# A minibinder against an Lcl C-terminal domain

The surface we are looking at belongs to an Lcl C-terminal domain-containing protein from Gammaproteobacteria. It offers an exposed strand edge beside a patch of aromatic side chains, with charged residues at the rim. Our 70-residue minibinder covers it with a strand and a helix.

The target: MMRKIPLFLTLASFALVVQSHATYAETCSAQCVSELQERVASLEKRLAALEAWVHNRYIDNGDGTVTDNRTGLVWLKNANCFGKQDWQTAMQSAAKLADGQCGLNEGSRRGVWRLPTLEELEAMIGTKYYMPMLSNAAGTGHWTEGDAFSNVQSDSYWTSSTEEGLFGSSFLSASWSLNLEQSSRAFGSKEIPAYVWPVRRKVDGNEPVWRATDSK

The starting binder: SILFRIQEFERDGEPHFGLYFAELDDDELHGRLYRIYDRDGRLLSERGPAPANPAVQAVFDALIARALAE

Structure prediction before any mutation:
Amino acid sequence: MMRKIPLFLTLASFALVVQSHATYAETCSAQCVSELQERVASLEKRLAALEAWVHNRYIDNGDGTVTDNRTGLVWLKNANCFGKQDWQTAMQSAAKLADGQCGLNEGSRRGVWRLPTLEELEAMIGTKYYMPMLSNAAGTGHWTEGDAFSNVQSDSYWTSSTEEGLFGSSFLSASWSLNLEQSSRAFGSKEIPAYVWPVRRKVDGNEPVWRATDSK
Amino acid sequence: SILFRIQEFERDGEPHFGLYFAELDDDELHGRLYRIYDRDGRLLSERGPAPANPAVQAVFDALIARALAE
Repeated sequence: MMRKIPLFLTLASFALVVQSHATYAETCSAQCVSELQERVASLEKRLAALEAWVHNRYIDNGDGTVTDNRTGLVWLKNANCFGKQDWQTAMQSAAKLADGQCGLNEGSRRGVWRLPTLEELEAMIGTKYYMPMLSNAAGTGHWTEGDAFSNVQSDSYWTSSTEEGLFGSSFLSASWSLNLEQSSRAFGSKEIPAYVWPVRRKVDGNEPVWRATDSK
Repeated sequence: SILFRIQEFERDGEPHFGLYFAELDDDELHGRLYRIYDRDGRLLSERGPAPANPAVQAVFDALIARALAE
């Protein structure tokens, strides 16, 4: 069984390998070796990034968004762009979110971002963690600032999930929120302030920048 | 304003549910009630004043039923 050749050969190791294969038609100059070493380092970096993309729980897209690899949903990287808001304002803040706001530079238009459902927010967090209930990007440990998300609050986040029809017409206007300190659901009056974490589908962010100049 | 909160925890390896009820008036909490239920939905303990509104009890029952179904 043939063994894979390591991609990270040192200059001295590469030069020795070239010399031990003396049957080659030509030798590699010092500048040739240096260029190959730079290419190997670049390829190793790209391979590590690809492996992270395949295996990480969250992917920081570098454009103000984070993809949850488990669900395929795309979340705003800044989990506290809007502070605490009542439910109606939170719904509007998510709906009005667009490219150029909250660190976004991925070309999204108003109307593609929304509050998550309770189920979507529960699926995005990590049940092994608390304060907040979130892992790092690799999914190997507790969240740290910027890996992958920023400004995550160990407090309640609004969802779009309501119980209209379940509790009858006389019940208070209320919606679900999720507290990220320890996984606890709250069903409470929509005037209570809570944090806002917008989400969208992956396809809603693939529009070219030129679309933003159409007639508007 | 009212708030219901569900917390899940284990006691002696068995799942339990905590239900919290609060009333908020001008951002101040009033009338805190806390109940602990077992996995079968039986009320094991209760702390705090009883809610005046019977609709609050119906919401507790519905929230517990949902938690047990999950």

Every structure here, and every verdict that binding rises, falls or holds, comes from computation rather than measurement. Each step mutates the best binder so far, the parent sequence. Residues numbered up to 70 are the binder's, and higher numbers are the target's.

## The strand and the helix

We begin with S1L+I6W+R66E. Ser1 hydrogen-bonds to Glu191, Ile6 on the pairing strand rests against Trp176, and the helix's Arg66 forms a salt bridge with Glu163. So, variant versus parent sequence: the variant is predicted to bind more weakly, and we drop it. The binder shifts, and Trp6 pairs with Phe187 instead of Arg185. Losing the serine's hydrogen bond and the salt bridge could both contribute.

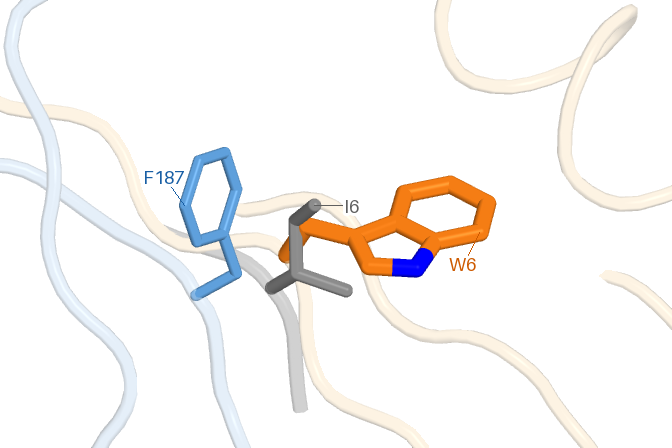
I6W near Phe187, with the old binder laid onto the new pose; in close-ups, old side chains are gray, new ones orange and target residues blue. Only one of the repeated predictions is pictured each time, with dashes for its possible hydrogen bonds; the text follows the consensus of the predictions, so the two can differ.

Next comes E14K+G31Q+A55E, at two strand positions and a helix position with no steady target contact. Against the target, this makes for a better predicted binder, and we carry all three forward. Glu55 now lies against Phe171, perhaps using its nonpolar stem, though the other mutations may share the credit.

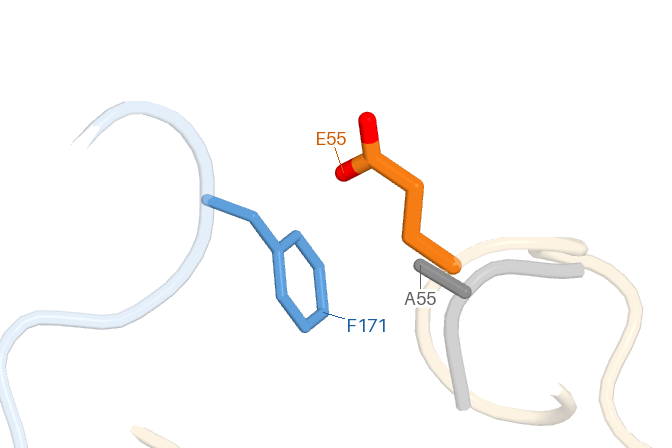
A55E beside the target's Phe171.

Now take L3I+L29N+E55I. Leu3 contacts Ala186 and Ile192, Leu29 grazes Ile192, and Glu55 meets Phe171. The variant's predicted affinity sinks far below the parent's. No reliable binding arrangement emerges, so there are no new contacts to explain the loss.

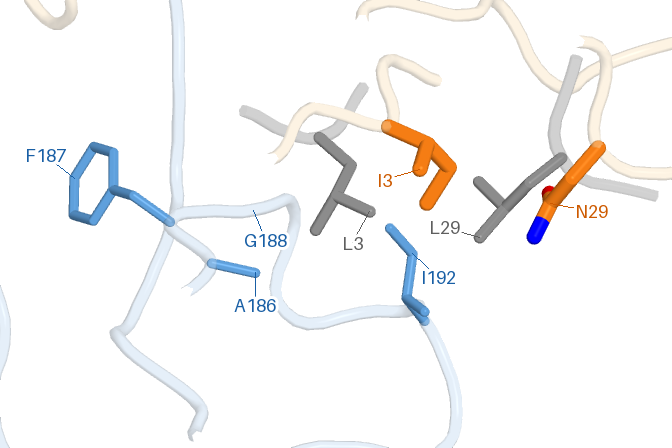
L3I and L29N near Ala186, Phe187, Gly188 and Ile192, with the variant laid onto the earlier pose.

In L3I+Q7D+L63Q, Leu3 changes again, along with Gln7, which touches Ser184, and Leu63, which leans on Trp176. The combination greatly weakens predicted binding. The binder moves, Ile3 and Asp7 have no lasting contacts, and polar Gln63 only brushes Trp176. Isoleucine's branching near the backbone may fit poorly at position 3, but we never see it alone.

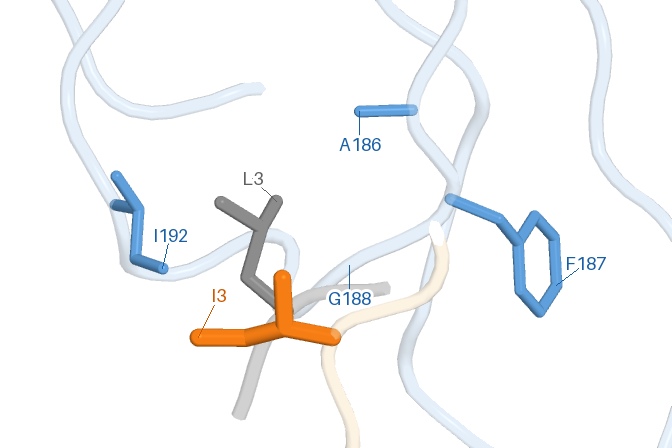
L3I with Ala186, Phe187, Gly188 and Ile192.

## Along the helix

D61E lengthens an acidic helix residue that has no steady target contact. Set against the parent, the variant is expected to bind about the same, so we keep Asp61. Glu61 also stays clear of the target and preserves the charge, which probably explains the indifference.

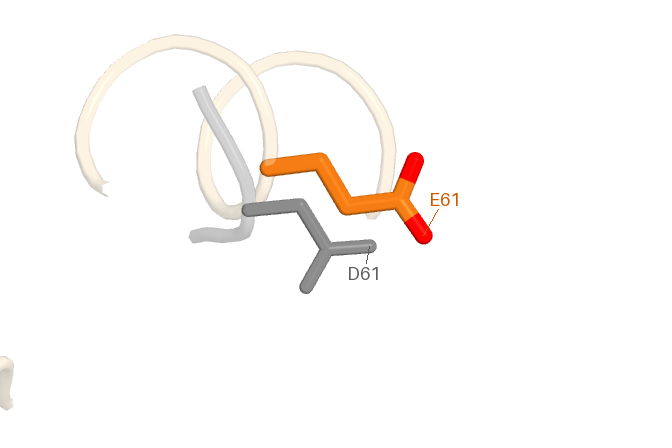
D61E, with no target residue close enough to draw.

V56G removes a helix side chain that sits against Phe171. This makes for a worse binder in the model. Gly56 hardly reaches the ring, and glycine also tends to destabilize helices, so both packing and structure may suffer.

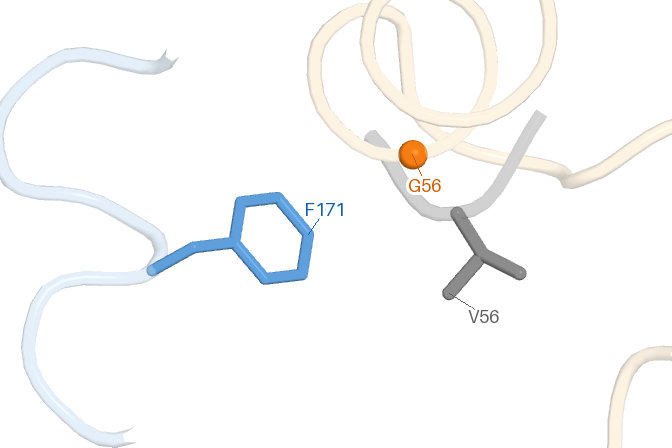
V56G beside Phe171.

## The amino terminus and the strand edge

Consider S1T+F4L+R5E. Ser1 now touches Ile192, Phe4 contacts Leu172 and pairs with the backbone of Phe187, and Arg5 lies over Ser184 and Ala186. Computed affinity falls far below the parent's. The model cannot place this binder with confidence. A smaller hydrophobe and a reversed charge on the pairing strand are both plausible causes.

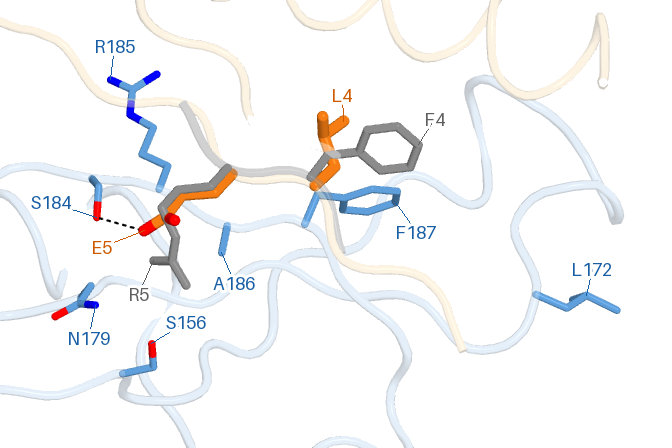
R5E and F4L among Ser156, Leu172, Asn179 and Ser184 through Phe187.

I2A trims a residue that touches Phe171 and Leu172 and makes backbone hydrogen bonds with Ser189. It has essentially no effect on predicted binding, and Ile2 stays. Ala2 gives up the packing but keeps the hydrogen bonds, suggesting that the backbone matters most here.

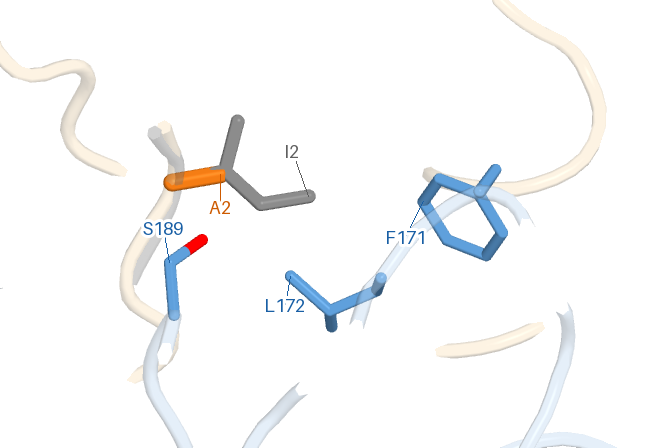
I2A with Phe171, Leu172 and Ser189.

With R5M+F60Y+A67R, we change the arginine over Ser184 and Ala186 and two helix residues without steady contacts. Variant versus parent: the variant is predicted to bind tighter, and it becomes the new parent. Met5 keeps both contacts, Tyr60 makes none, and Arg67 comes near the like-charged Arg185. Glu8 gains a backbone bond to Ser183, and Arg66 reaches Trp176. An uncharged chain may suit the surface around Ala186, but no mutation is isolated.

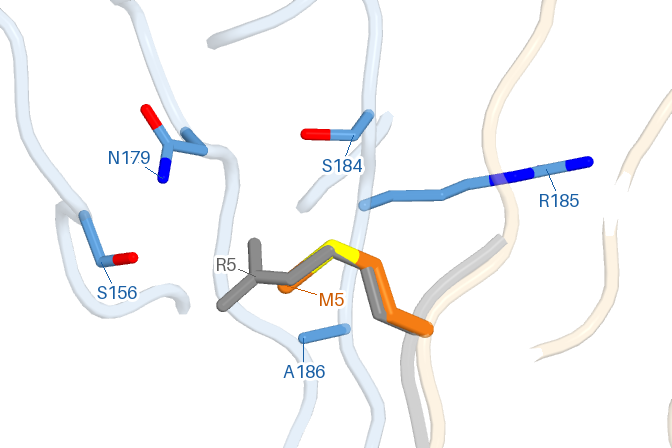
R5M with Ser156, Asn179, Ser184, Arg185 and Ala186.

L24P alters a loop residue that only skims Ile192. It makes for a better computed binder, and we keep it. Pro24 has no steady target contact, but the binder repositions: Leu3 reaches Glu191, and Phe4 settles against Ala174 and Phe187. The strand pairing slides, putting Phe4 opposite Ser189 and Glu8 opposite Arg185. Proline restricts the backbone, so it may favor this arrangement indirectly.

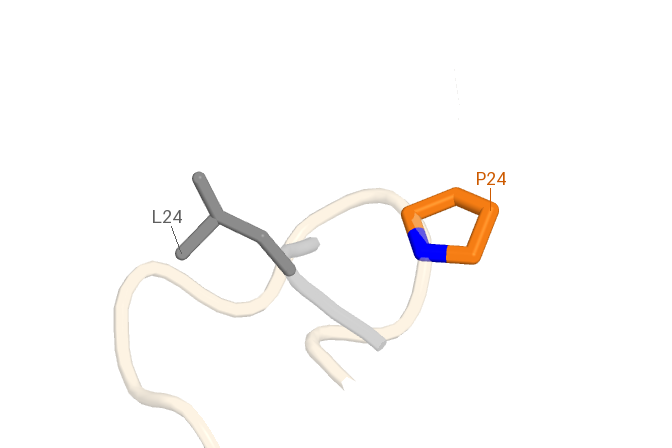
L24P, with the old binder laid onto the new pose and no target residue close enough to draw.

Then comes S1N+M5Y+L63M. Here Ser1 grazes Glu191, Met5 covers Ala186, and Leu63 nestles against Trp176 and Phe187. The variant's modelled affinity drops far below the parent's. Asn1 touches Ser189 and Ile192, Tyr5 keeps Ala186, and Met63 adds Phe167. Yet the strand slips back to its earlier pairing, and Phe4 loses its packing on Ala174 and Phe187, which may outweigh those additions.

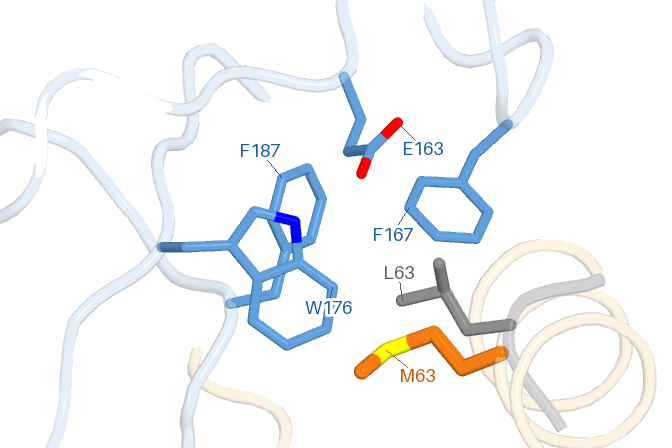
L63M with Glu163, Phe167, Trp176 and Phe187.

S1F changes only the terminal serine, with its faint contact to Glu191. It sharply weakens predicted binding. Phe1 finds no stable partner, and Phe4 again loses Ala174 and Phe187. A bulky ring here seems to disturb the packing further along.

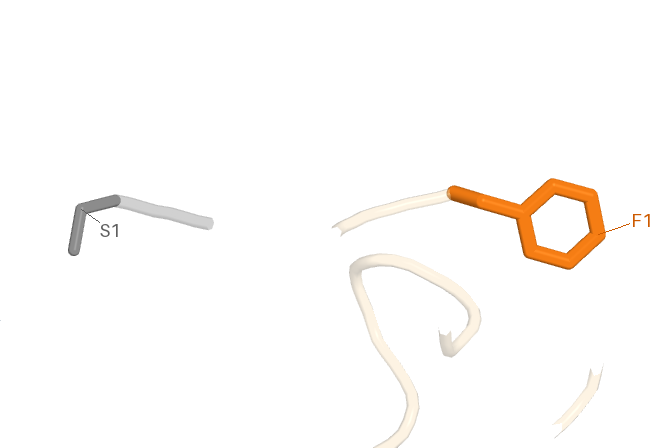
S1F, with the old binder laid onto the new pose and no target residue close enough to draw.

M5Q puts a polar side chain where methionine covers Ala186. Compared directly, variant and parent are predicted to bind about equally, so Met5 remains. Gln5 touches Ala186 and Gly188. Apparently a flexible, neutral chain of similar length serves as well.

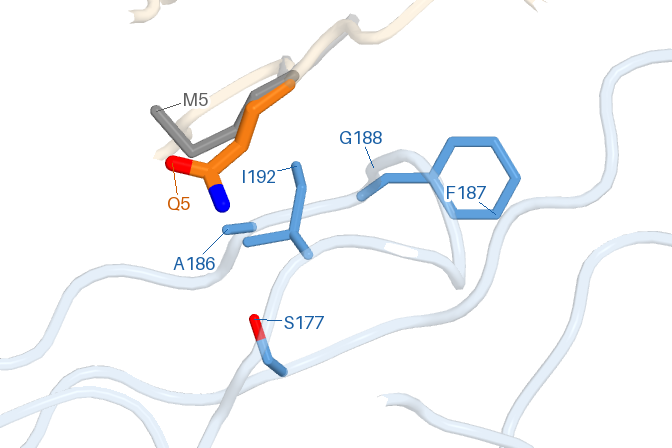
M5Q with Ser177, Ala186, Phe187, Gly188 and Ile192.

E8D shortens a strand residue that lies against Trp176 and holds Arg185 by both a backbone bond and a salt bridge. This makes for a worse predicted binder. Asp8 has only a backbone bond to Ser183, as the strand returns to its earlier pairing. The charge is unchanged, so glutamate's reach is probably what counts.

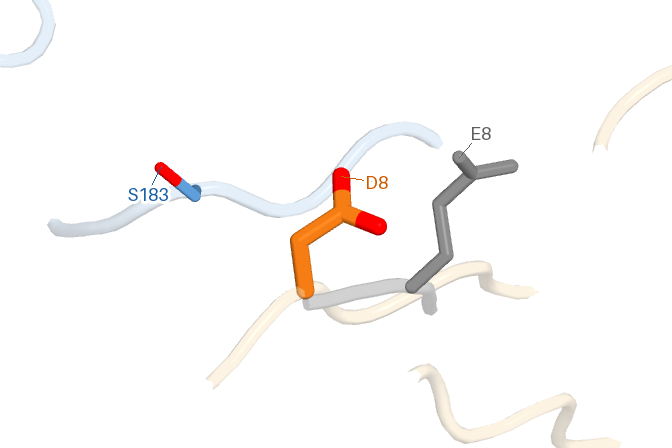
E8D near Ser183, with the old binder laid onto the new pose.

## Around the helix and the second strand

N53F changes a loop residue just before the helix, at the very edge of Phe171. Predicted affinity sinks far below the parent's. Phe53 makes no lasting target contact, the binder shifts, and Phe4 trades Ala174 and Phe187 for Ile192. Asparagine may help shape the start of the helix in a way phenylalanine cannot.

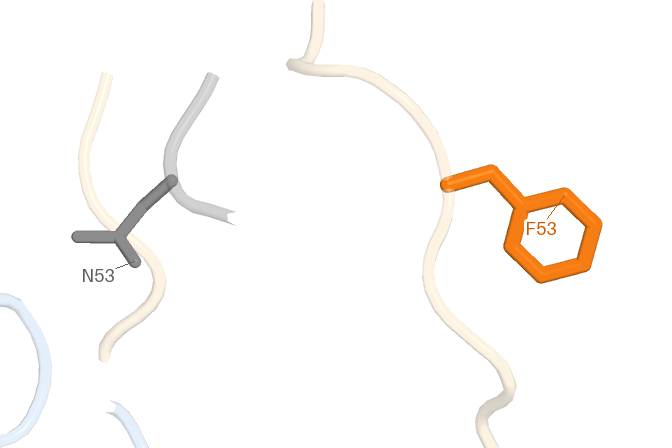
N53F, with the old binder laid onto the new pose and no target residue close enough to draw.

R66Y replaces the arginine that bridges to Glu163. It greatly weakens computed binding. Tyr66 rests against Phe167, but that apparently cannot repay the lost charge pair. This reading also fits the earlier variant containing R66E, which lost the same bridge.

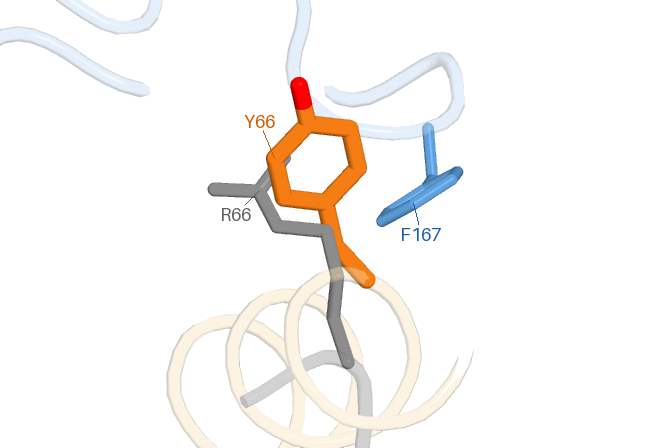
R66Y beside Phe167.

G18I adds a side chain on the second strand, where glycine has no steady target contact. So, variant versus parent: the variant is predicted to bind tighter, and we keep it. Ile18 makes no steady contact either, while Met5 gains Gly188. The contacts explain little, but isoleucine favors strands and may steady the binder's sheet.

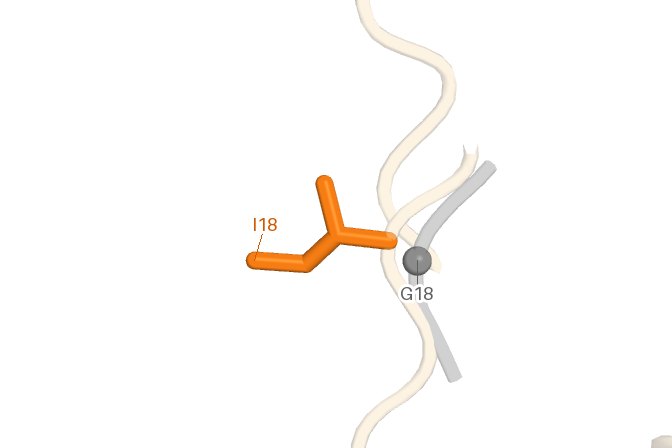
G18I, with no target residue close enough to draw.

## What this surface wants

The best design carries E14K+G18I+L24P+G31Q+A55E+F60Y+A67R together with R5M. It is predicted to bind far better than the start, with a confidently modelled interface.

Its sequence: SILFMIQEFERDGKPHFILYFAEPDDDELHQRLYRIYDRDGRLLSERGPAPANPEVQAVYDALIARRLAE

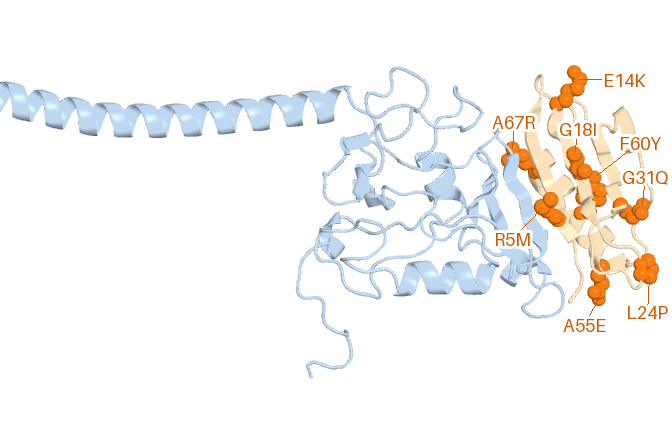
The final complex, with the target pale blue, the binder pale orange, and side chains that differ from the start as orange spheres.

The predictions favor a binder strand paired along the target's edge, with Phe4 opposite Ser189, Ile6 opposite Phe187 and Glu8 opposite Arg185. The aromatic ring at position 4 sits against Leu172, Ala174 and Phe187. Position 5 accepts a flexible neutral chain, position 8 prefers a long acidic one, and position 2 tolerates trimming.

On the helix, the favored designs keep hydrophobic Val59 and Leu63 over the aromatic patch, Glu55 against Phe171, valine at 56, and Arg66 paired with Glu163. Outside the direct contacts, they benefit from Pro24 and Ile18, probably through the binder's own shape.

The predictions argue against phenylalanine at 1 or 53, glycine at 56, a shortened acid at 8 and giving up the salt bridge at 66, and they counsel caution with isoleucine at 3.